Researcher: An arginine on a loop stands out in this site on bacterial 5-hydroxyisourate hydrolase, beside strands bearing histidines and leucines. The binder is a nanobody, and numbering runs sequentially along each chain rather than by an antibody scheme.

The target sequence is: MSHVTTHILDAALGAPARDVPVRLEAASDPGRTSWTTVAEGRTNSDGRVPDLGPDQLSAGYYRVVFDTGAYFAATGQKGFYPEVSIVFDLAEEDQHYHVPLLLSPFAYSTYRGS

The starting binder is: EVQLVESGGGLVQPGGSLRLSCAASGFTFSSYHMSWVRQAPGKGLEWIGVILTGGLTFYNPSLKSLVTISRDNSKNTLYLQMNSLRAEDTATYYCARIADKDNPSPLAEGSIWGQGTTVTVSS

Folding the sequences together gives this model.
């Protein structure tokens, strides 16, 4: 299982947001001025990315980047977000990090899952 | 047998309030995320929101000012409080048990739905 996982819910429909491009990036420095791609994928029919990188990552700052613009275009919605980026602190290497997105055209939420 | 039974629907005047209940049985209620969904006559489904096992709630942003979801694990009951109701809130309201701890969608495989309770907002 990937150390970092995510899912995307379409918060208007209550349905998984399918076929959303997602990438996981690691900050190269504490100031987060540059990022290295760790993994790329797309959400499946359950709104999950089956392989979002290694099962063990070093402590540091990461971000999950969601191509929400592609989702809105593909589903015929006019959305405010060309992308959504969620930066988080992977401080404890022995903990799992679930970083989900609850997405609407003009609002989103996230929380730390299990 | 898993059962979800909604109640509290009925006729209400515009501007009014209602609290819907969903009585759960046949499973460990506190172990599941729970959701409300509605369907207006002749319309598609509309997600209202979800309450996680820890009590954190998320809402459809278009309905957020109208609704509040809560749960009482000691009574195995999910609630939907609706305020300032309008004619467009006329719908059948369903509660759902979410199958997956990581995916809070009531449309995901394995989710269980109640039969629904009908709310009519009319003068």
């Amino acid at each position: 299982m990937s150390h970092v996982t995510t899912h995307i819910l379409d918060a208007a429909l209550g349905a998984p947001a399918r076929d959303v491009p997602v990438r996981l990036e690691a900050a190269s420095d504490p100031g987060r001025t540059s990022w290295t791609t760790v993994a790329e994928g797309r959400t499946n029919s359950d709104g999950r990315v089956p392989d979002l990188g290694p099962d063990q990552l070093s402590a540091g700052y990461y971000r999950v980047v969601f191509d929400t613009g592609a989702y809105f275009a593909a589903t015929g919605q006019k959305g405010f977000y060309p992308e959504v980026s969620i930066v988080f602190d992977l401080a404890e290497e022995d903990q799992h990090y679930h970083v989900p997105l609850l997405l609407s055209p003009f609002a989103y939420s996230t929380y730390r899952g299990s | 047998e898993v059962q979800l039974v909604e109640s509290g629907g009925g006729l209400v005047q515009p501007g009014g309030s209602l609290r819907l209940s969903c009585a759960a049985s046949g499973f460990t209620f506190s172990s599941y995320h729970m959701s409300w969904v509605r369907q207006a006559p002749g319309k598609g489904l509309e997600w209202i929101g979800v309450i996680l096992t820890g009590g954190l709630t998320f809402y459809n942003p278009s309905l957020k000012s109208l609704v509040t979801i809560s749960r009482d694990n000691s009574k195995n009951t999910l609630y939907l409080q609706m305020n300032s109701l309008r004619a467009e809130d006329t719908a059948t309201y369903y509660c759902a048990r979410i199958a997956d701890k990581d995916n809070p969608s009531p449309l995901a495989e394995g989710s269980i739905w109640g039969q629904g309770t009908t709310v009519t907002v009319s003068s």

What kind of evidence do we have?

Modeller: Every structure and outcome here is a computed prediction, not a measurement. Each step is compared with the parent, the best design up to that point.

Researcher: What does D102Q in CDR3 do?

Modeller: Predicted affinity is higher. The binder's Asp102 forms a salt bridge with the target's Arg48. Gln102 hydrogen-bonds to that arginine instead, keeps the contacts with target His98, and adds hydrogen bonds to His96 and the Ser114 backbone. The longer, neutral amide can both donate and accept, which may suit this polar cluster. Gln102 is carried forward.

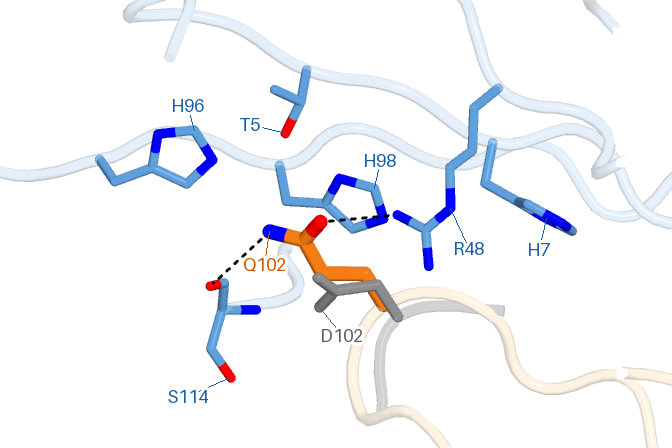
D102Q is shown with the old side chain gray, the new one orange, and target residues including Arg48, His96 and His98 blue. Each close-up shows one of several predicted models, with close polar atoms joined by dashes; some don't hold up in repeat predictions, and the text doesn't count them.

Researcher: And L107F, further along that loop?

Modeller: This is expected to enhance affinity, and it joins the parent. Leu107 rests against the target's Gly14 and Ala15, while Phe107 meets only Gly14. Elsewhere, binder Leu56 gains contact with target Tyr111, but framework Trp47 loses a backbone hydrogen bond and Pro61 loses packing. A flat ring may lie well over glycine's exposed backbone, though the contacts alone don't explain the gain.

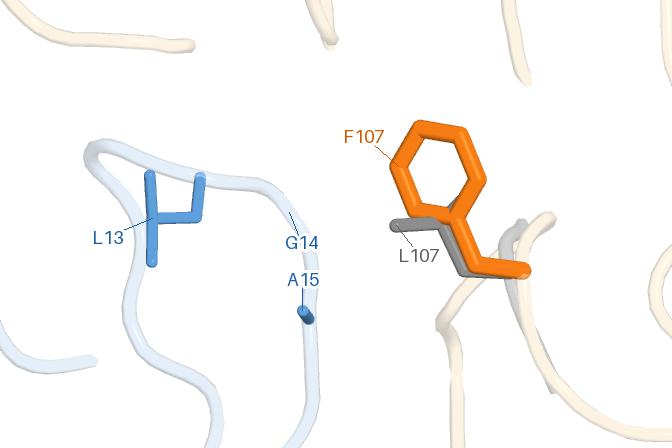
L107F appears beside target Leu13, Gly14 and Ala15.

Researcher: How does S105T fare?

Modeller: It is predicted to bind far more weakly. Ser105 in CDR3 hydrogen-bonds to the backbone of target Gly14, whereas the threonine variant has no reliable placement on the target. Since threonine keeps the hydroxyl, I infer that its extra methyl crowds the strand or misdirects that bond. Serine stays.

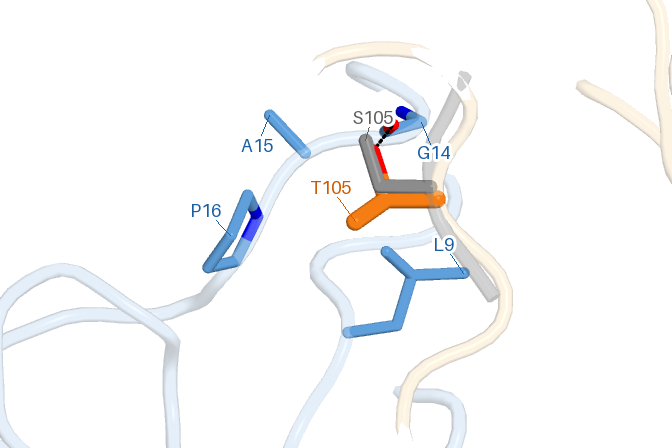
S105T is drawn with target Leu9, Gly14, Ala15 and Pro16.

Researcher: What about Q102D, restoring the aspartate?

Modeller: Predicted binding is much weaker, so Gln102 remains. In this parent, glutamine hydrogen-bonds to target Arg48 and leans on His98. Aspartate keeps that packing and regains the salt bridge, so the contacts don't account for so large a drop. Still, both directions of the swap favor the amide: a salt bridge is not automatically an upgrade.

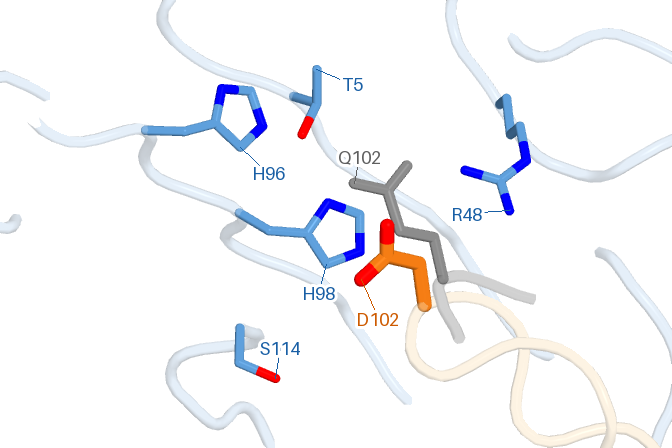
Q102D sits among target Thr5, Arg48, His96, His98 and Ser114.

Researcher: What happens with N103D+F107Q?

Modeller: The pair is expected to reduce affinity and is dropped. Binder Asn103 touches and hydrogen-bonds to target His7, and also bonds to the Asp46 backbone. Asp103 keeps only His7, plausibly because it lacks the amide donor. Gln107 adds hydrogen bonds to the target backbone at Leu13 and Gly14, while binder Ser105 loses its own bond to Gly14 and framework contacts shift. Either substitution could be responsible.

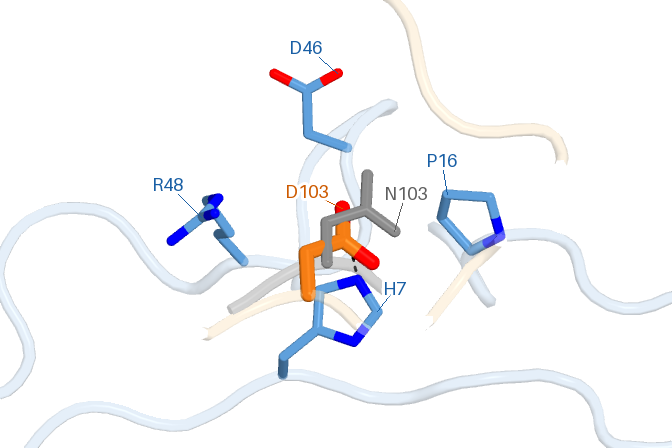
N103D is shown near target His7, Pro16, Asp46 and Arg48.

Researcher: And S105W+F107W?

Modeller: Predicted affinity is far lower, and the parent stands. Ser105 and Phe107 both meet target Gly14, but with two tryptophans no dependable complex emerges. Losing the hydroxyl and adding bulk at 105 is a likely cause, given the threonine result, although Trp107 may contribute.

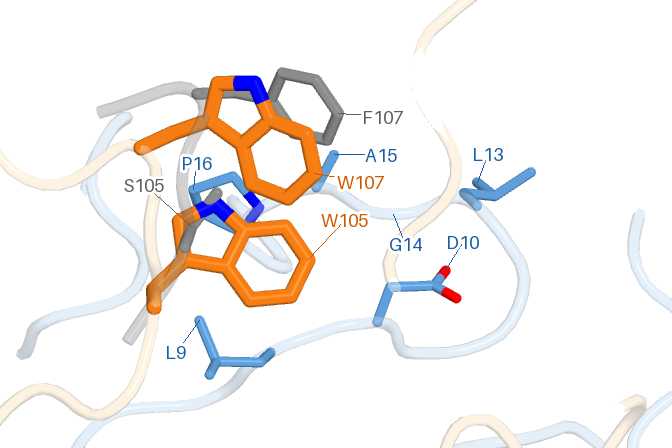
S105W+F107W appears with target residues including Leu13, Gly14, Ala15 and Pro16.

Researcher: What does P104I do in the middle of CDR3?

Modeller: Predicted affinity is essentially unchanged. Pro104 only grazes the target's His7, Leu9 and Tyr111. Ile104 settles against Leu9, and neighboring Ser105 picks up target Ala15, but that extra packing brings no clear benefit. The parent keeps its proline.

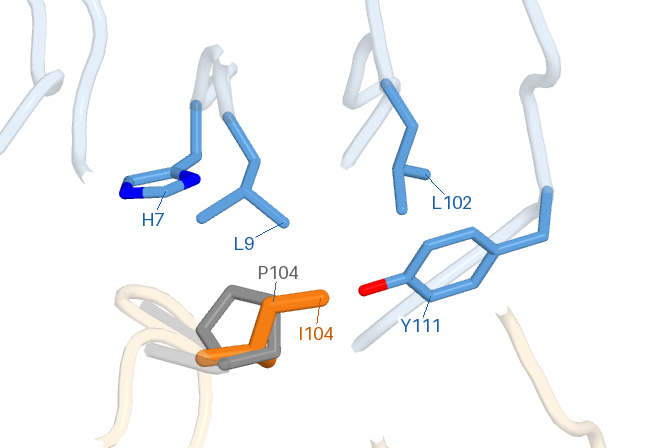
P104I is drawn among target His7, Leu9, Leu102 and Tyr111.

Researcher: How about P104I+F107Y?

Modeller: This variant is predicted to bind more tightly, and both substitutions enter the parent. Ile104 now reaches target Leu102 as well as Leu9, a natural match of aliphatic side chains. Tyr107 covers target Ala15 in addition to Gly14. Binder Gln102 also gains a hydrogen bond to target Thr5, and Ser105 contacts Ala15. Because P104I alone is neutral, the tyrosine seems necessary for the gain, whether by itself or together with the isoleucine.

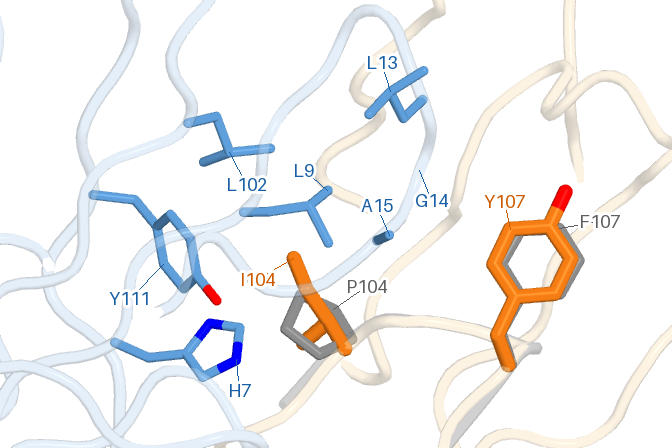
P104I+F107Y is shown with target residues including Leu9, Gly14, Ala15 and Leu102.

Researcher: On that parent, what comes of Q102D+N103D?

Modeller: It is expected to reduce affinity sharply. The parent's two amides make hydrogen bonds to target Thr5, Arg48, His7 and the Asp46 backbone, while the variant cannot be placed with confidence. Two carboxylates remove the side-chain donors and concentrate negative charge near the binder's own Asp100, which may outweigh any attraction to Arg48. Both amides stay.

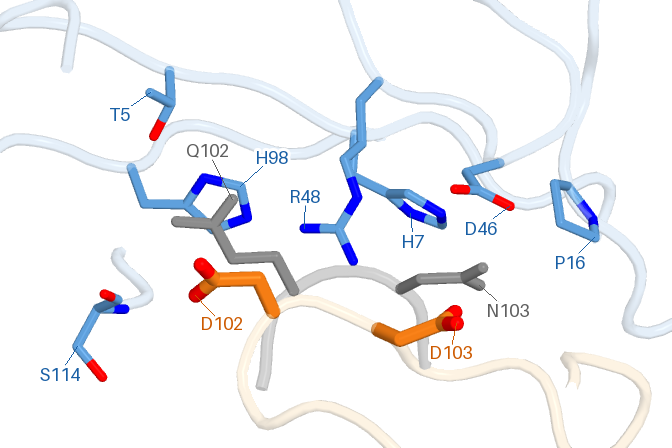
Q102D+N103D is laid onto the earlier design's pose, near target Thr5, His7, Asp46 and Arg48.

Researcher: Turning to CDR2, what about F58R?

Modeller: Predicted binding is far weaker. Binder Phe58 nestles against target Leu102, Ser109 and Tyr111, and the arginine variant yields no trustworthy arrangement. That largely hydrophobic patch probably suits a ring better than a flexible, charged side chain that is costly to pull out of water. Phe58 is retained.

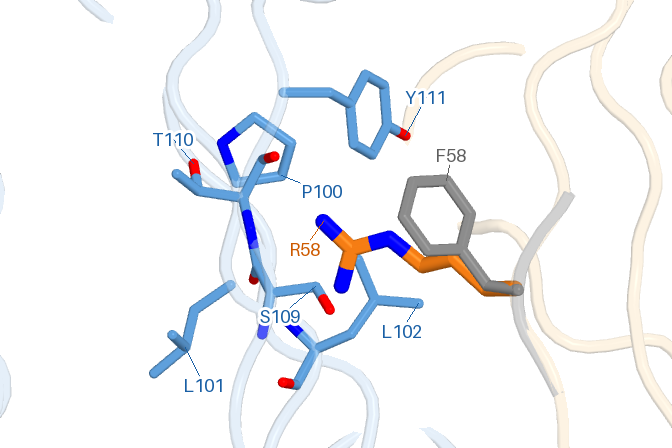
F58R is overlaid on the earlier design's pose, beside target Leu102, Ser109 and Tyr111.

Researcher: What does N103D do by itself?

Modeller: Predicted affinity is much lower, so it is set aside. Asn103 links target His7 and the Asp46 backbone, and with aspartate the binding mode becomes uncertain. The two side chains are nearly the same shape, which points to the added charge or missing donor. The drop is larger than with N103D+F107Q, but both the parent and residue 107 differ there.

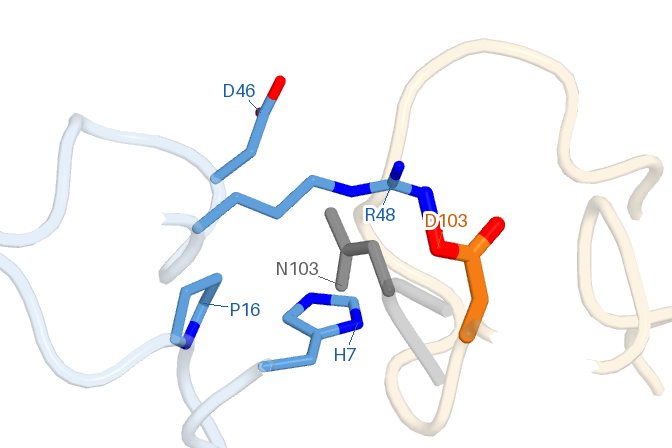
N103D appears with target His7, Pro16, Asp46 and Arg48.

Researcher: And N103F?

Modeller: It is predicted to bind much more weakly, with no credible pose to inspect. A phenyl ring could in principle stack on target His7, but it cannot make asparagine's hydrogen bonds and needs more room. Avoiding negative charge is apparently not enough here. Asn103 stays.

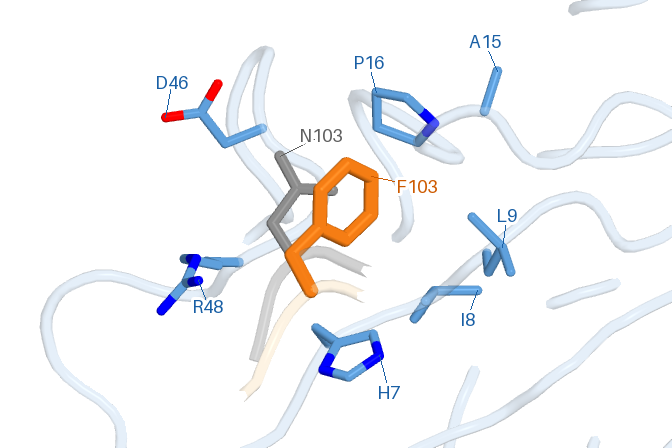
N103F is drawn among target residues including His7, Leu9, Pro16 and Asp46.

Researcher: How does L56I+S105Q compare?

Modeller: Predicted binding is much weaker, and neither substitution is kept. In the parent, CDR2's Leu56 lies against target Tyr111, while Ser105 bonds to Gly14 and fits beside Ala15 and Pro16. The variant's contacts can't be read reliably. Glutamine may be too long for that niche, in line with the other replacements at 105, but the effect of Ile56 isn't separated out.

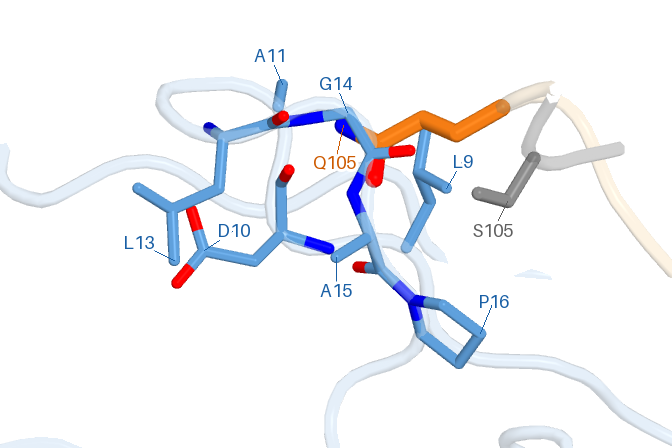
S105Q is laid onto the earlier design's pose, near target Gly14, Ala15 and Pro16.

Researcher: What about N103Y?

Modeller: This is expected to reduce affinity greatly, leaving the parent as it is. No well-defined complex shows what replaces Asn103's bonds to target His7 and Asp46. Tyrosine can donate a hydrogen bond, but from the far end of a large ring. Taken with aspartate and phenylalanine, it suggests the position needs a compact, neutral donor.

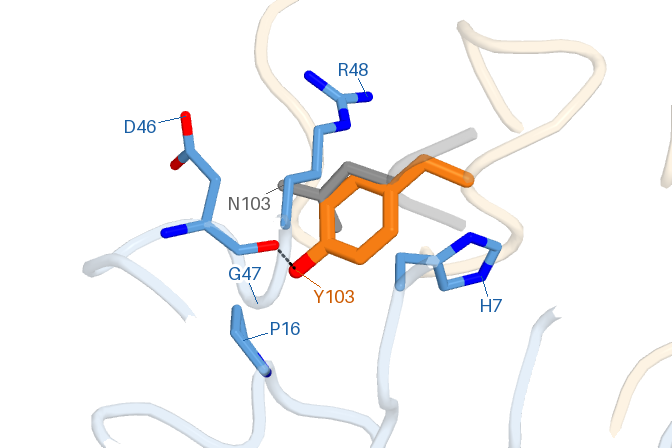
N103Y is shown beside target His7, Pro16, Asp46, Gly47 and Arg48.

Researcher: And D100E+Y107K?

Modeller: Predicted affinity is far lower, so the pair is discarded. Binder Asp100 forms a salt bridge with target Arg48, and Tyr107 covers Gly14 and Ala15; the variant's placement is unresolved. Glutamate keeps the charge but may overshoot, while lysine gives up the flat ring. The loss can't be assigned to either alone.

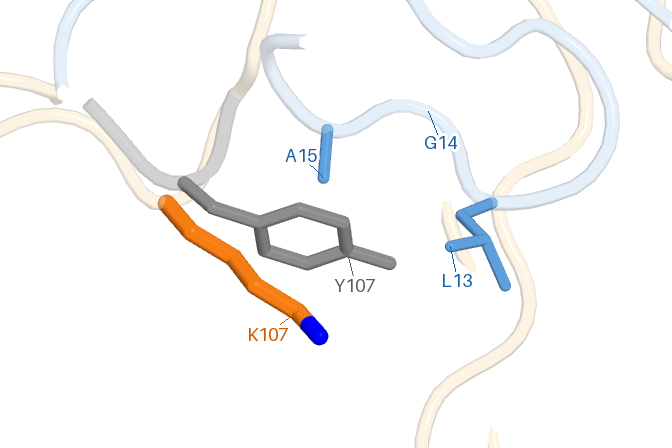
Y107K is overlaid on the earlier design's pose, with target Leu13, Gly14 and Ala15.

Researcher: What does L52Y do in CDR2?

Modeller: The variant is predicted to bind far more weakly, and leucine stays. Leu52 presses against target Tyr111, as do binder Leu56 and Phe58. With Tyr52 there is no convincing docked structure. A larger, more polar ring may not fit in that cluster, though no new contacts are available to confirm it.

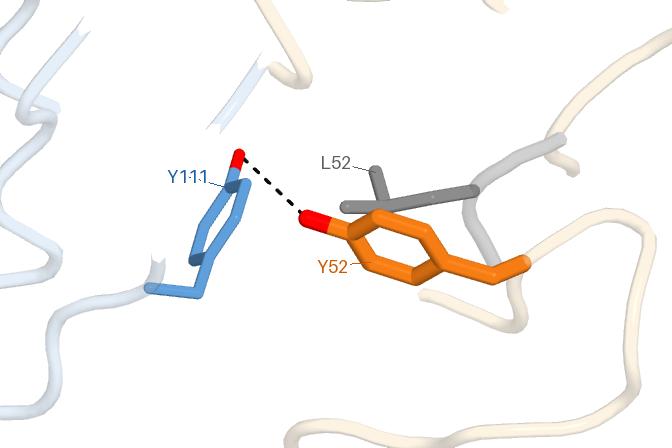
L52Y appears next to target Tyr111.

Researcher: Which design comes out best overall?

Modeller: The one carrying D102Q+P104I+L107Y, with position 107 reached by way of phenylalanine. Its predicted affinity is far higher than the starting design's, and its interface is modelled with confidence.

Its sequence is: EVQLVESGGGLVQPGGSLRLSCAASGFTFSSYHMSWVRQAPGKGLEWIGVILTGGLTFYNPSLKSLVTISRDNSKNTLYLQMNSLRAEDTATYYCARIADKQNISPYAEGSIWGQGTTVTVSS

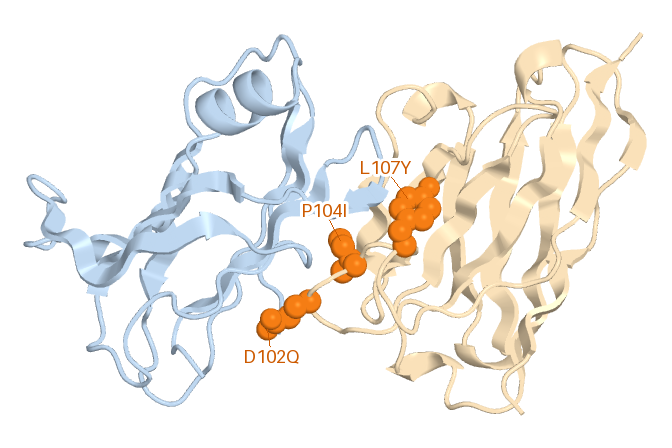
The whole final complex shows the target in pale blue and the binder in pale orange, with side chains that differ from the start as orange spheres.

Researcher: So what does this target want from a binder?

Modeller: On the polar side, the predictions favor neutral amides in CDR3: Gln102 for the target's Thr5, Arg48 and His98, and Asn103 for His7 and the Asp46 backbone. Binder Asp100 already supplies a charged partner for Arg48. Along the target strand from Gly14 to Pro16, they favor a small serine at 105 and an aromatic ring at 107, with tyrosine doing best in company with Ile104, which meets target Leu9 and Leu102.

In CDR2, they favor keeping hydrophobic Leu52 and Phe58, alongside Leu56, around target Tyr111. Framework Trp47, Asn60 and Pro61 complete the modelled interface near target Ala11 and Ala12, though no substitution tests them. The predictions argue against aspartate at 102 or 103, aromatic rings at 103, enlarging Ser105, tyrosine at 52 and arginine at 58.